Biochemist: The target is the archaeal UPF0147 protein DRO07_01565: MDEKIKKELKEALEIMQEIIDDRAVPRNIRKVVSDALEKINKGKPTTVDCSMAIYLLDDISNDINMPAYTRTSIWTAISRLESVKEHIKELE

The starting binder is a nanobody: EVQLVESGGGVVQPGGSLRLSCAASGFTLRLWSMAWYRQAAGIERELIASIEIFGELKYVDSVKGRFTISRDNSENTMYLQMNSLRAEDTGLYYCARLRITSGTALYWGQGTLVTVSS

In silico complex, binder last:
Amino acid sequence: MDEKIKKELKEALEIMQEIIDDRAVPRNIRKVVSDALEKINKGKPTTVDCSMAIYLLDDISNDINMPAYTRTSIWTAISRLESVKEHIKELE
Amino acid sequence: EVQLVESGGGVVQPGGSLRLSCAASGFTLRLWSMAWYRQAAGIERELIASIEIFGELKYVDSVKGRFTISRDNSENTMYLQMNSLRAEDTGLYYCARLRITSGTALYWGQGTLVTVSS
């Protein structure tokens, strides 16, 4: 895996891991973030994998029960994954 | 609810073998960076082997060729196979879940004691 893509992916994964471990975040939100993480936590994620993860995160981003800082973190993770997807496309 | 439980420690002769297990609950082990640490008397806990996110294996020089880290995703369990054990391998062995960017251990097990003596 390209080193730039690997670094950006690790940043996105860490943001999602912090949400999953955050006891202030409702369990349903932590579950969806975990599902999204699973789509991309592999040695060679595809643009489809990234799109699926982004879709899951975007779907919950409007949930009124999440803390505001968590919503910001979700948007940051989405931004990182869009960058990862773009860089994967550049190598194809 | 992240929980790590080590087992498999015991007393063994020099040159012997042990297999340690780290059973994980509250998370899917294969999705995270994981490591084994050991603590000998009078020494700070030291990292000895890790499975990085994406599957890369790392070992410190003192255990390379003797210890093998692995995991069984169907059992949600990580292992440390320890061969050619030496007296200096005596210590309390911990498994840990790591932060993927820094490698900092965030969650620890209780430890399992390994004693290598004749």
């Amino acid at each position: 895996m390209d080193e730039k893509i690997k670094k950006e992916l690790k940043e996105a994964l860490e943001i999602m891991q912090e949400i999953i471990d955050d006891r202030a975040v409702p369990r349903n939100i932590r579950k969806v973030v975990s599902d999204a993480l699973e789509k991309i936590n592999k040695g060679k994620p595809t643009t489809v994998d990234c799109s699926m993860a982004i879709y899951l995160l975007d779907d919950i981003s409007n949930d009124i029960n999440m803390p505001a800082y968590t919503r910001t973190s979700i948007w940051t993770a989405i931004s990182r994954l869009e960058s990862v997807k773009e860089h994967i496309k550049e190598l194809e | 609810e992240v929980q790590l439980v080590e087992s498999g420690g015991g007393v063994v002769q020099p040159g012997g073998s042990l297999r340690l297990s780290c059973a994980a609950s509250g998370f899917t082990l294969r999705l995270w960076s994981m490591a084994w640490y050991r603590q000998a008397a009078g020494i700070e806990r030291e990292l000895i082997a890790s499975i990085e996110i994406f599957g890369e294996l790392k070992y410190v020089d003192s255990v390379k060729g003797r210890f093998t880290i692995s995991r069984d995703n169907s059992e949600n369990t990580m292992y440390l196979q320890m061969n050619s054990l030496r007296a200096e391998d005596t210590g309390l062995y911990y498994c840990a879940r790591l932060r993927i960017t820094s490698g900092t251990a965030l969650y620890w097990g209780q430890g399992t004691l390994v004693t290598v003596s004749s």

Where does it sit?

Structural biologist: On a mostly helical surface. All structures and binding outcomes here come from computation, with none measured. Numbering runs sequentially along each chain, without an antibody scheme.

In the binder's CDR1, Arg30 pairs with target Glu38, and Trp32 lies against target Gln17 and Asp21. In CDR2, Phe54 nestles among target Met1, Leu9, Leu13 and nearby lysines. In CDR3, Arg97 pairs with target Asp21, while Ile100 and Thr101 meet the helix around target Glu14.

Biochemist: What happens with Phe27 to Asp and Trp32 to Leu in CDR1?

Structural biologist: The variant is predicted to bind more tightly and becomes the reference, the design that further swaps build on. Phe27 has no stable partner, whereas Asp27 forms salt bridges with target Arg23 and Arg30. The binder shifts, and Leu32 meets target Leu13 and Leu37 in place of tryptophan's polar neighbours. Either charge pairing or the hydrophobic match could explain the gain.

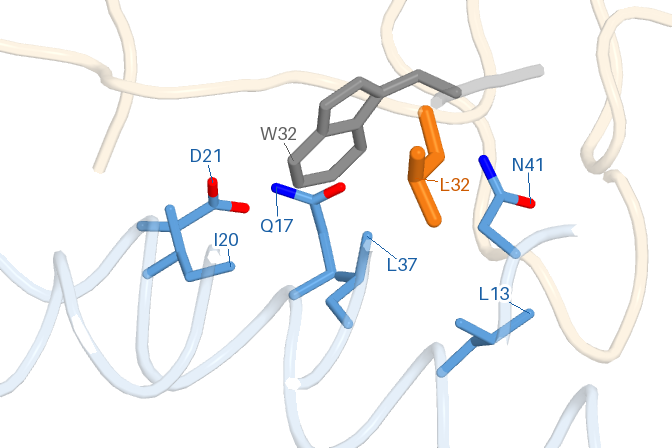
Trp32 to Leu, with the old side chain gray, the new one orange, and target residues including Leu13, Gln17 and Leu37 blue. Dashes in these pictures mark polar contacts in a single prediction; the description keeps to bonds found in a majority of the models.

Biochemist: And Gly26 to Glu with Arg30 to Ser, in the same loop?

Structural biologist: Predicted binding tightens, so both swaps carry forward. Neither residue at position 26 holds a steady contact, and Ser30 gives up the salt bridge to target Glu38, only grazing target Gln17 and Ile20. Binder Asp27 and Thr101 gain backbone hydrogen bonds, so the benefit may be indirect.

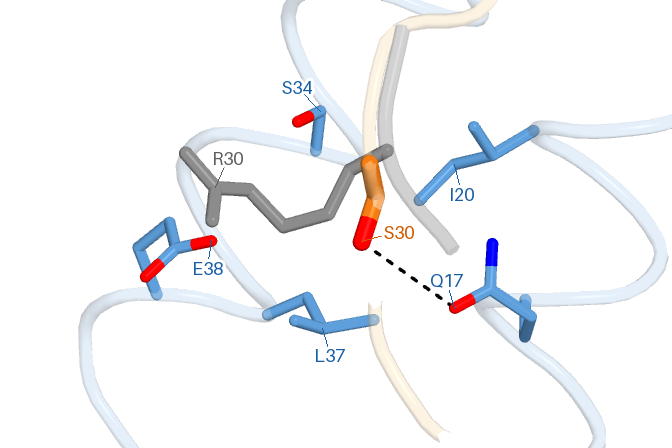
Arg30 to Ser beside target Gln17, Ile20 and Glu38.

Biochemist: In CDR3, what about Ile100 to Gln and Thr101 to Asp?

Structural biologist: This variant is predicted to bind more weakly. Ile100 spreads across target Lys10, Leu13, Glu14 and Gln17, but glutamine only brushes that helix. Asp101 loses threonine's packing and its backbone hydrogen bond to target Glu14. A carboxylate probably sits poorly beside target Glu11 and Glu14, though either swap could be responsible.

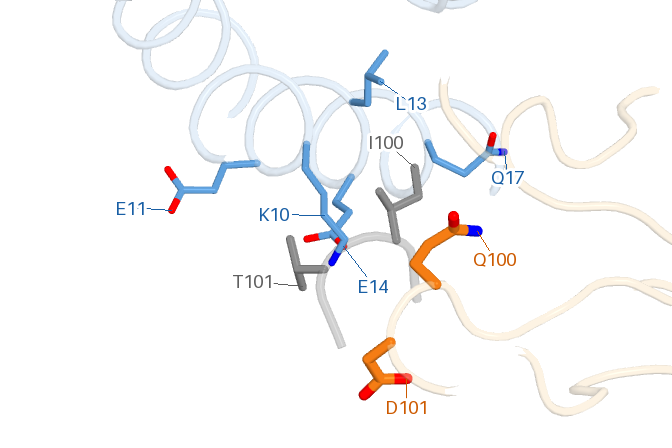
Ile100 to Gln and Thr101 to Asp near target Lys10, Glu11, Leu13 and Glu14.

Biochemist: How about Ile53 to Phe in CDR2, with Thr101 to Leu?

Structural biologist: Weaker binding is predicted, and the reference stays. Phe53 keeps isoleucine's contacts with target Lys10 and Leu13 and also reaches target Lys6 and Asn41. Leu101 retains threonine's partners, while binder Arg99 stops resting against target Glu14. The contacts do not readily explain the decline.

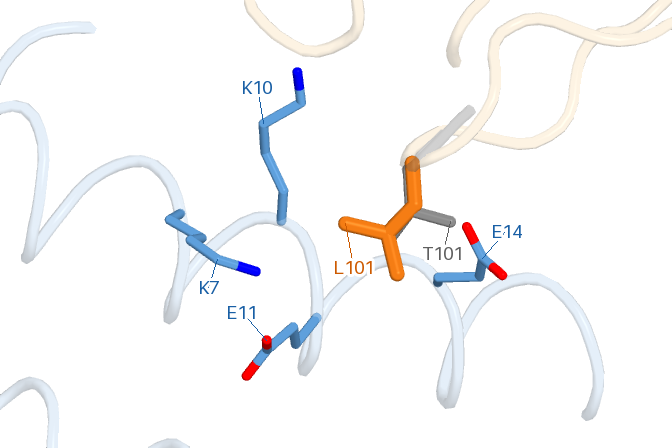
Thr101 to Leu beside target Lys10, Glu11 and Glu14.

Biochemist: What does Leu32 to Tyr do by itself?

Structural biologist: The nanobody is predicted to bind far more weakly. Leucine rests against target Leu37 and Asn41, whereas tyrosine lies on target Gln17. The binder moves, and its Asp27 loses the salt bridge to target Arg23. In this reference, the larger ring seems incompatible with the way CDR1 is seated.

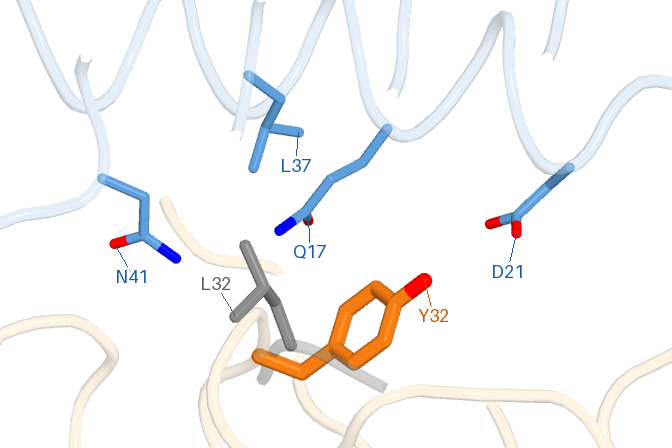
Leu32 to Tyr among target Gln17, Asp21, Leu37 and Asn41.

Biochemist: Take Ser30 to Leu, Ile53 to Tyr and Arg97 to His, one in each CDR.

Structural biologist: Together they weaken predicted binding. Leu30 gains packing against target Ile20 and Leu37, and Tyr53 adds a hydrogen bond to target Lys10. However, His97 offers target Asp21 a hydrogen bond where arginine makes a salt bridge, and binder Phe54 and Ile100 lose some packing. Histidine is mostly uncharged, so the lost ion pair may be part of the cost.

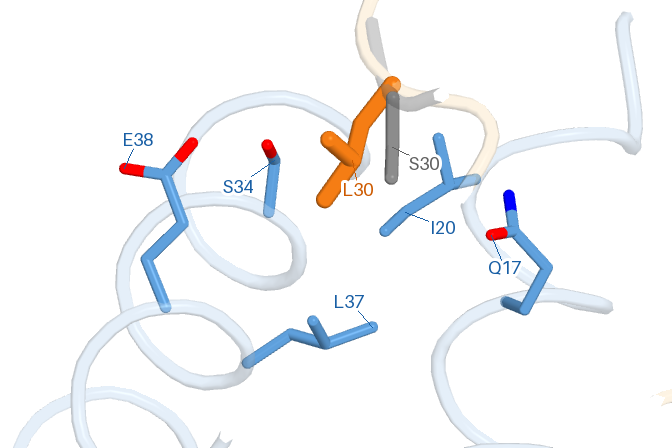
Ser30 to Leu near target Gln17, Ile20 and Leu37.

Biochemist: And Asp27 to Ala alone?

Structural biologist: It is predicted to bind more weakly than the reference. Binder Asp27 pairs with a cluster of target arginines, Arg23, Arg27 and Arg30, while alanine holds on to nothing. Binder Glu26 picks up salt bridges to part of the cluster, apparently without making up the loss. This single swap supports a role for the aspartate in this binding arrangement.

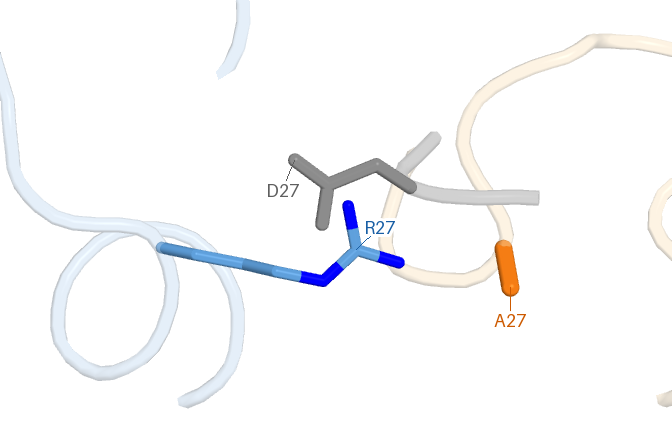
Asp27 to Ala near target Arg27, with the old binder laid onto the new pose.

Biochemist: What comes of Ile100 to Arg with Thr101 to Tyr?

Structural biologist: Much weaker binding is predicted, and the binder cannot be placed reliably, so its new contacts are unknown. Isoleucine and threonine fit closely against the helix bearing target Lys10 and Glu14. The larger replacements may crowd it, and arginine would bring positive charge near that lysine.

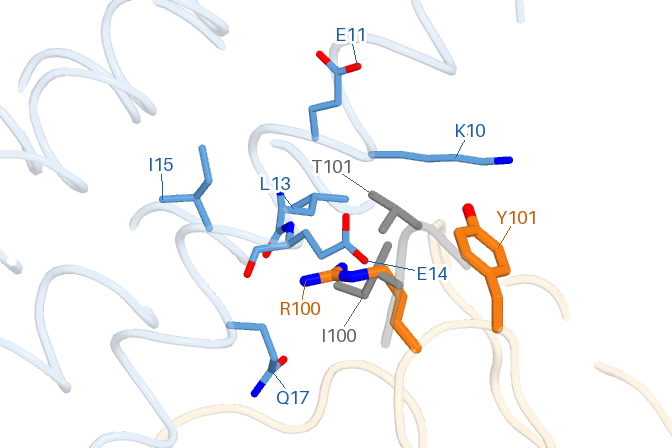
Ile100 to Arg and Thr101 to Tyr with target Lys10, Glu11, Leu13 and Glu14.

Biochemist: How do Asp27 to Asn and Ile100 to Leu fare?

Structural biologist: The pair is predicted to bind far more weakly. Asparagine resembles aspartate in shape but lacks its charge, and the salt bridges to the target arginines disappear. Leu100 still meets target Leu13 and Gln17 but lets go of target Lys10 and Glu14. Both charge and side-chain branching may matter.

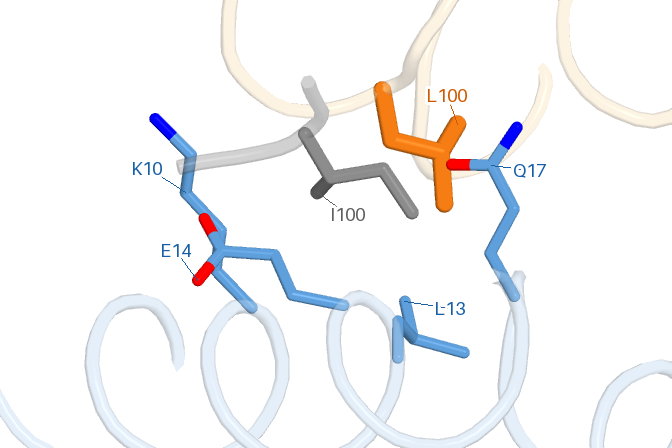
Ile100 to Leu beside target Lys10, Leu13, Glu14 and Gln17.

Biochemist: What about Leu29 to Phe in CDR1 and Arg97 to Glu in CDR3?

Structural biologist: Predicted binding falls sharply, with no trustworthy placement. In the reference, Leu29 lies against target Arg30 and Lys31, and binder Arg97 pairs with target Asp21. Glutamate would turn that attraction into repulsion, and phenylalanine may be too bulky, but the effects cannot be separated.

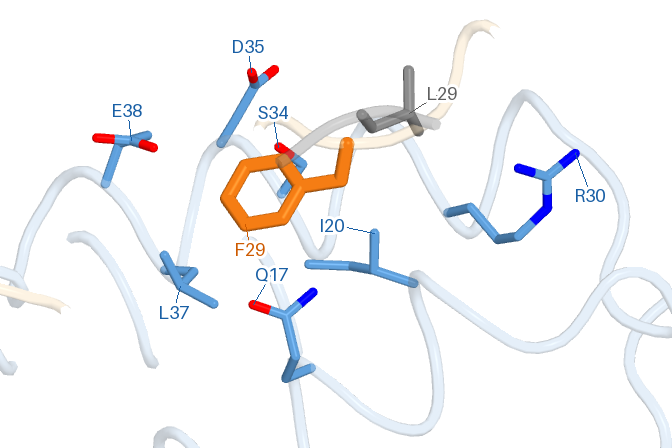
Leu29 to Phe near target Ile20, Arg30 and Ser34, with the variant laid onto the earlier design's pose.

Biochemist: And Ser30 to Arg, Leu32 to Tyr and Ile100 to Glu together?

Structural biologist: This variant is predicted to bind more tightly and becomes the reference. The binder shifts, and its Arg30 regains the salt bridge to target Glu38 and makes a backbone hydrogen bond to target Asn41. Tyr32 lies on target Gln17, to which binder Glu100 now hydrogen-bonds, giving up isoleucine's contact with target Leu13. Binder Glu26 pairs with target Arg23, while binder Asp27 ends up near the like-charged target Asp21.

Tyrosine alone greatly weakens predicted binding, so its effect appears to depend on the accompanying swaps.

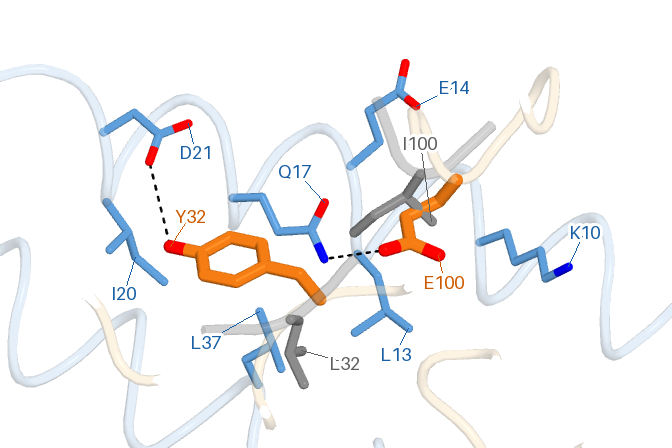
Ile100 to Glu and Leu32 to Tyr with target Lys10, Glu14, Gln17 and Asp21.

Biochemist: From there, what do Phe54 to Asp and Glu100 to Trp do?

Structural biologist: They give far weaker predicted binding and no dependable model of the complex. Phe54 sits among target Met1, Leu9, Leu13 and lysines, whose long carbon chains can also cradle a ring. A small, charged aspartate would probably forfeit that packing. Tryptophan may also disrupt the hydrogen bond between binder position 100 and target Gln17.

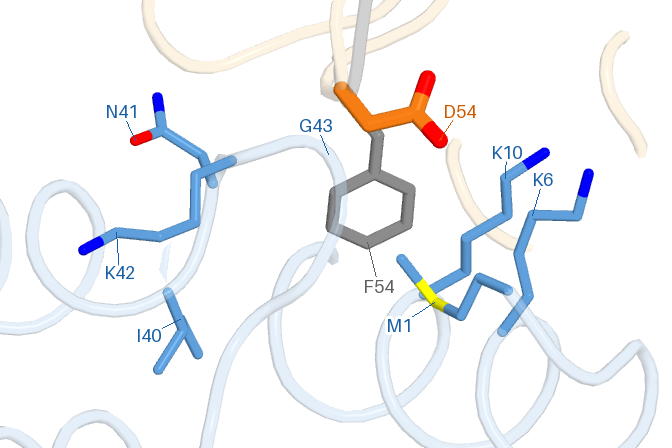
Phe54 to Asp near target Met1, Lys6, Lys10 and Lys42, with the variant laid onto the earlier design's pose.

Biochemist: How about Arg30 to Ala with Thr101 to Arg?

Structural biologist: The variant is expected to bind much more weakly, and its position is uncertain. Alanine cannot keep the salt bridge to target Glu38. Arginine might seem suited to target Glu11 and Glu14, but compact threonine already packs and hydrogen-bonds there, and a long side chain may not fit the same way.

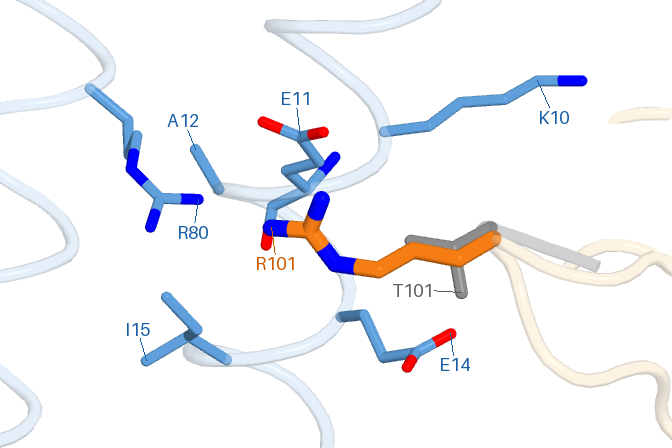
Thr101 to Arg near target Glu11, Glu14 and Arg80, with the variant laid onto the earlier design's pose.

Biochemist: What does Glu52 to Asp do in CDR2?

Structural biologist: Tighter binding is predicted, and the swap joins the reference. Glu52 forms salt bridges with target Lys6 and Lys10, whereas the shorter aspartate only skims Lys10. The gain belongs to this swap, but the contacts do not explain it.

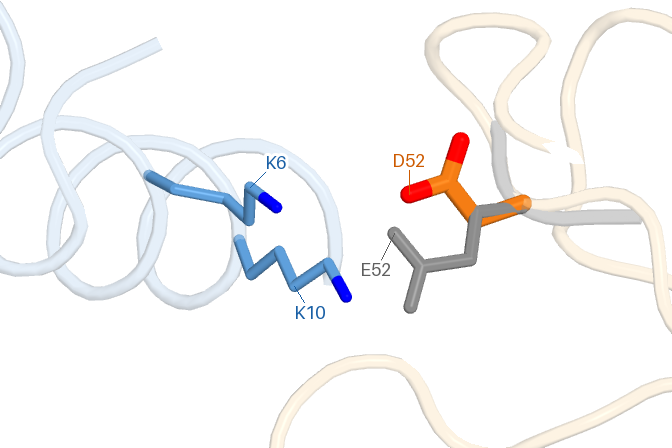
Glu52 to Asp beside target Lys6 and Lys10.

Biochemist: And Tyr32 to Leu, Glu56 to Asp and Arg99 to Glu?

Structural biologist: That combination is predicted to bind far more weakly, with no reliable arrangement. Leucine cannot supply tyrosine's hydrogen bond to target Asp21. In CDR2, shortening Glu56 may strain its salt bridge to target Lys6. In CDR3, Arg99 hardly reaches target Glu14, but a glutamate there could be repelled by it.

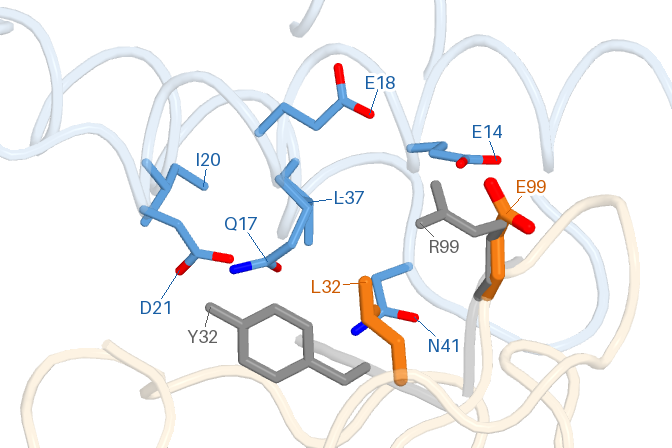
Tyr32 to Leu and Arg99 to Glu with target Glu14, Gln17, Glu18 and Asp21.

Biochemist: What about Tyr32 to Asp with Ile53 to Leu?

Structural biologist: Binding is predicted to be much weaker, and the complex is too uncertain to read new contacts from. Aspartate removes the ring lying on target Gln17 and would put negative charge near target Asp21. Leucine's different branching may also disturb isoleucine's fit against target Leu13 and Asn41.

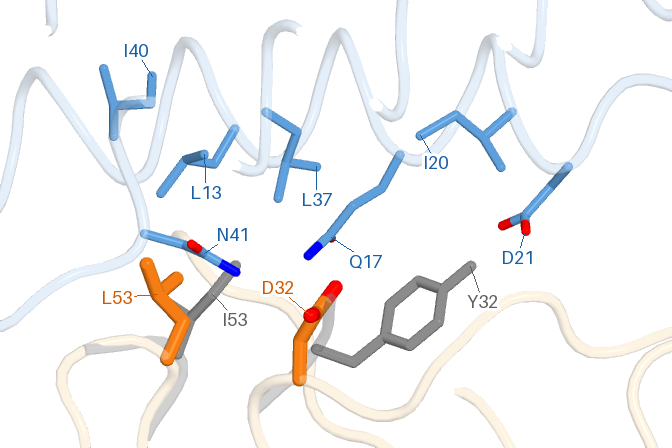
Ile53 to Leu and Tyr32 to Asp near target Leu13, Gln17, Asp21 and Asn41, with the variant laid onto the earlier design's pose.

Biochemist: Which design comes out best overall?

Structural biologist: The reference carrying Glu52 to Asp: EVQLVESGGGVVQPGGSLRLSCAASEDTLRLYSMAWYRQAAGIERELIASIDIFGELKYVDSVKGRFTISRDNSENTMYLQMNSLRAEDTGLYYCARLRETSGTALYWGQGTLVTVSS

It is predicted to bind far more tightly than the start, with a confidently modelled interface. Its other differences are Gly26 to Glu, Phe27 to Asp, Trp32 to Tyr and Ile100 to Glu.

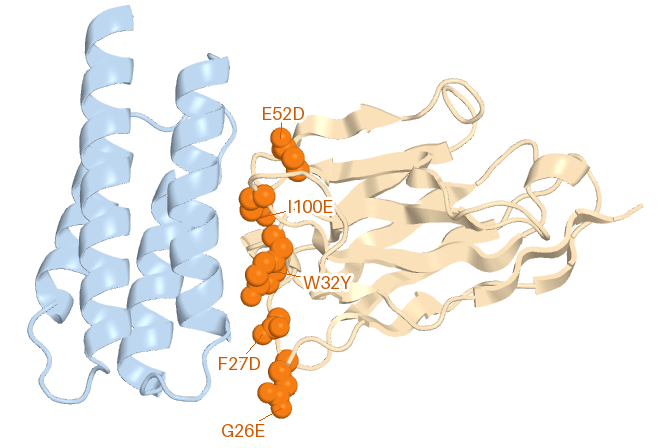
The whole final complex, with the target pale blue, the binder pale orange and side chains that differ from the start as orange spheres.

Biochemist: So what does this target want from a binder?

Structural biologist: The predictions favor a hydrophobic centre surrounded by matched charges. Binder Phe54 and Ile53 cover the patch around target Leu13, and binder Leu31 rests on target Leu37. Binder Arg30 and Arg97 pair with target Glu38 and Asp21, while binder Glu26 and Glu56 pair with target Arg23 and Lys6. Binder Thr101 gives a compact, hydrogen-bonding fit at target Glu14, and binder position 52 does better with aspartate than glutamate.

Other preferences depend on how the binder sits. Its Tyr32 is favored in company with its Arg30 and Glu100, and its Asp27 helps when facing the target arginines, though its value in the final arrangement is untested. The predictions disfavor variants that remove the ring at binder position 54, enlarge 101, put very large residues at 100, or place acids at 32, 97, 99 or 101, near the target's own acids. Those warnings all come from combined swaps, so each position's share remains an inference.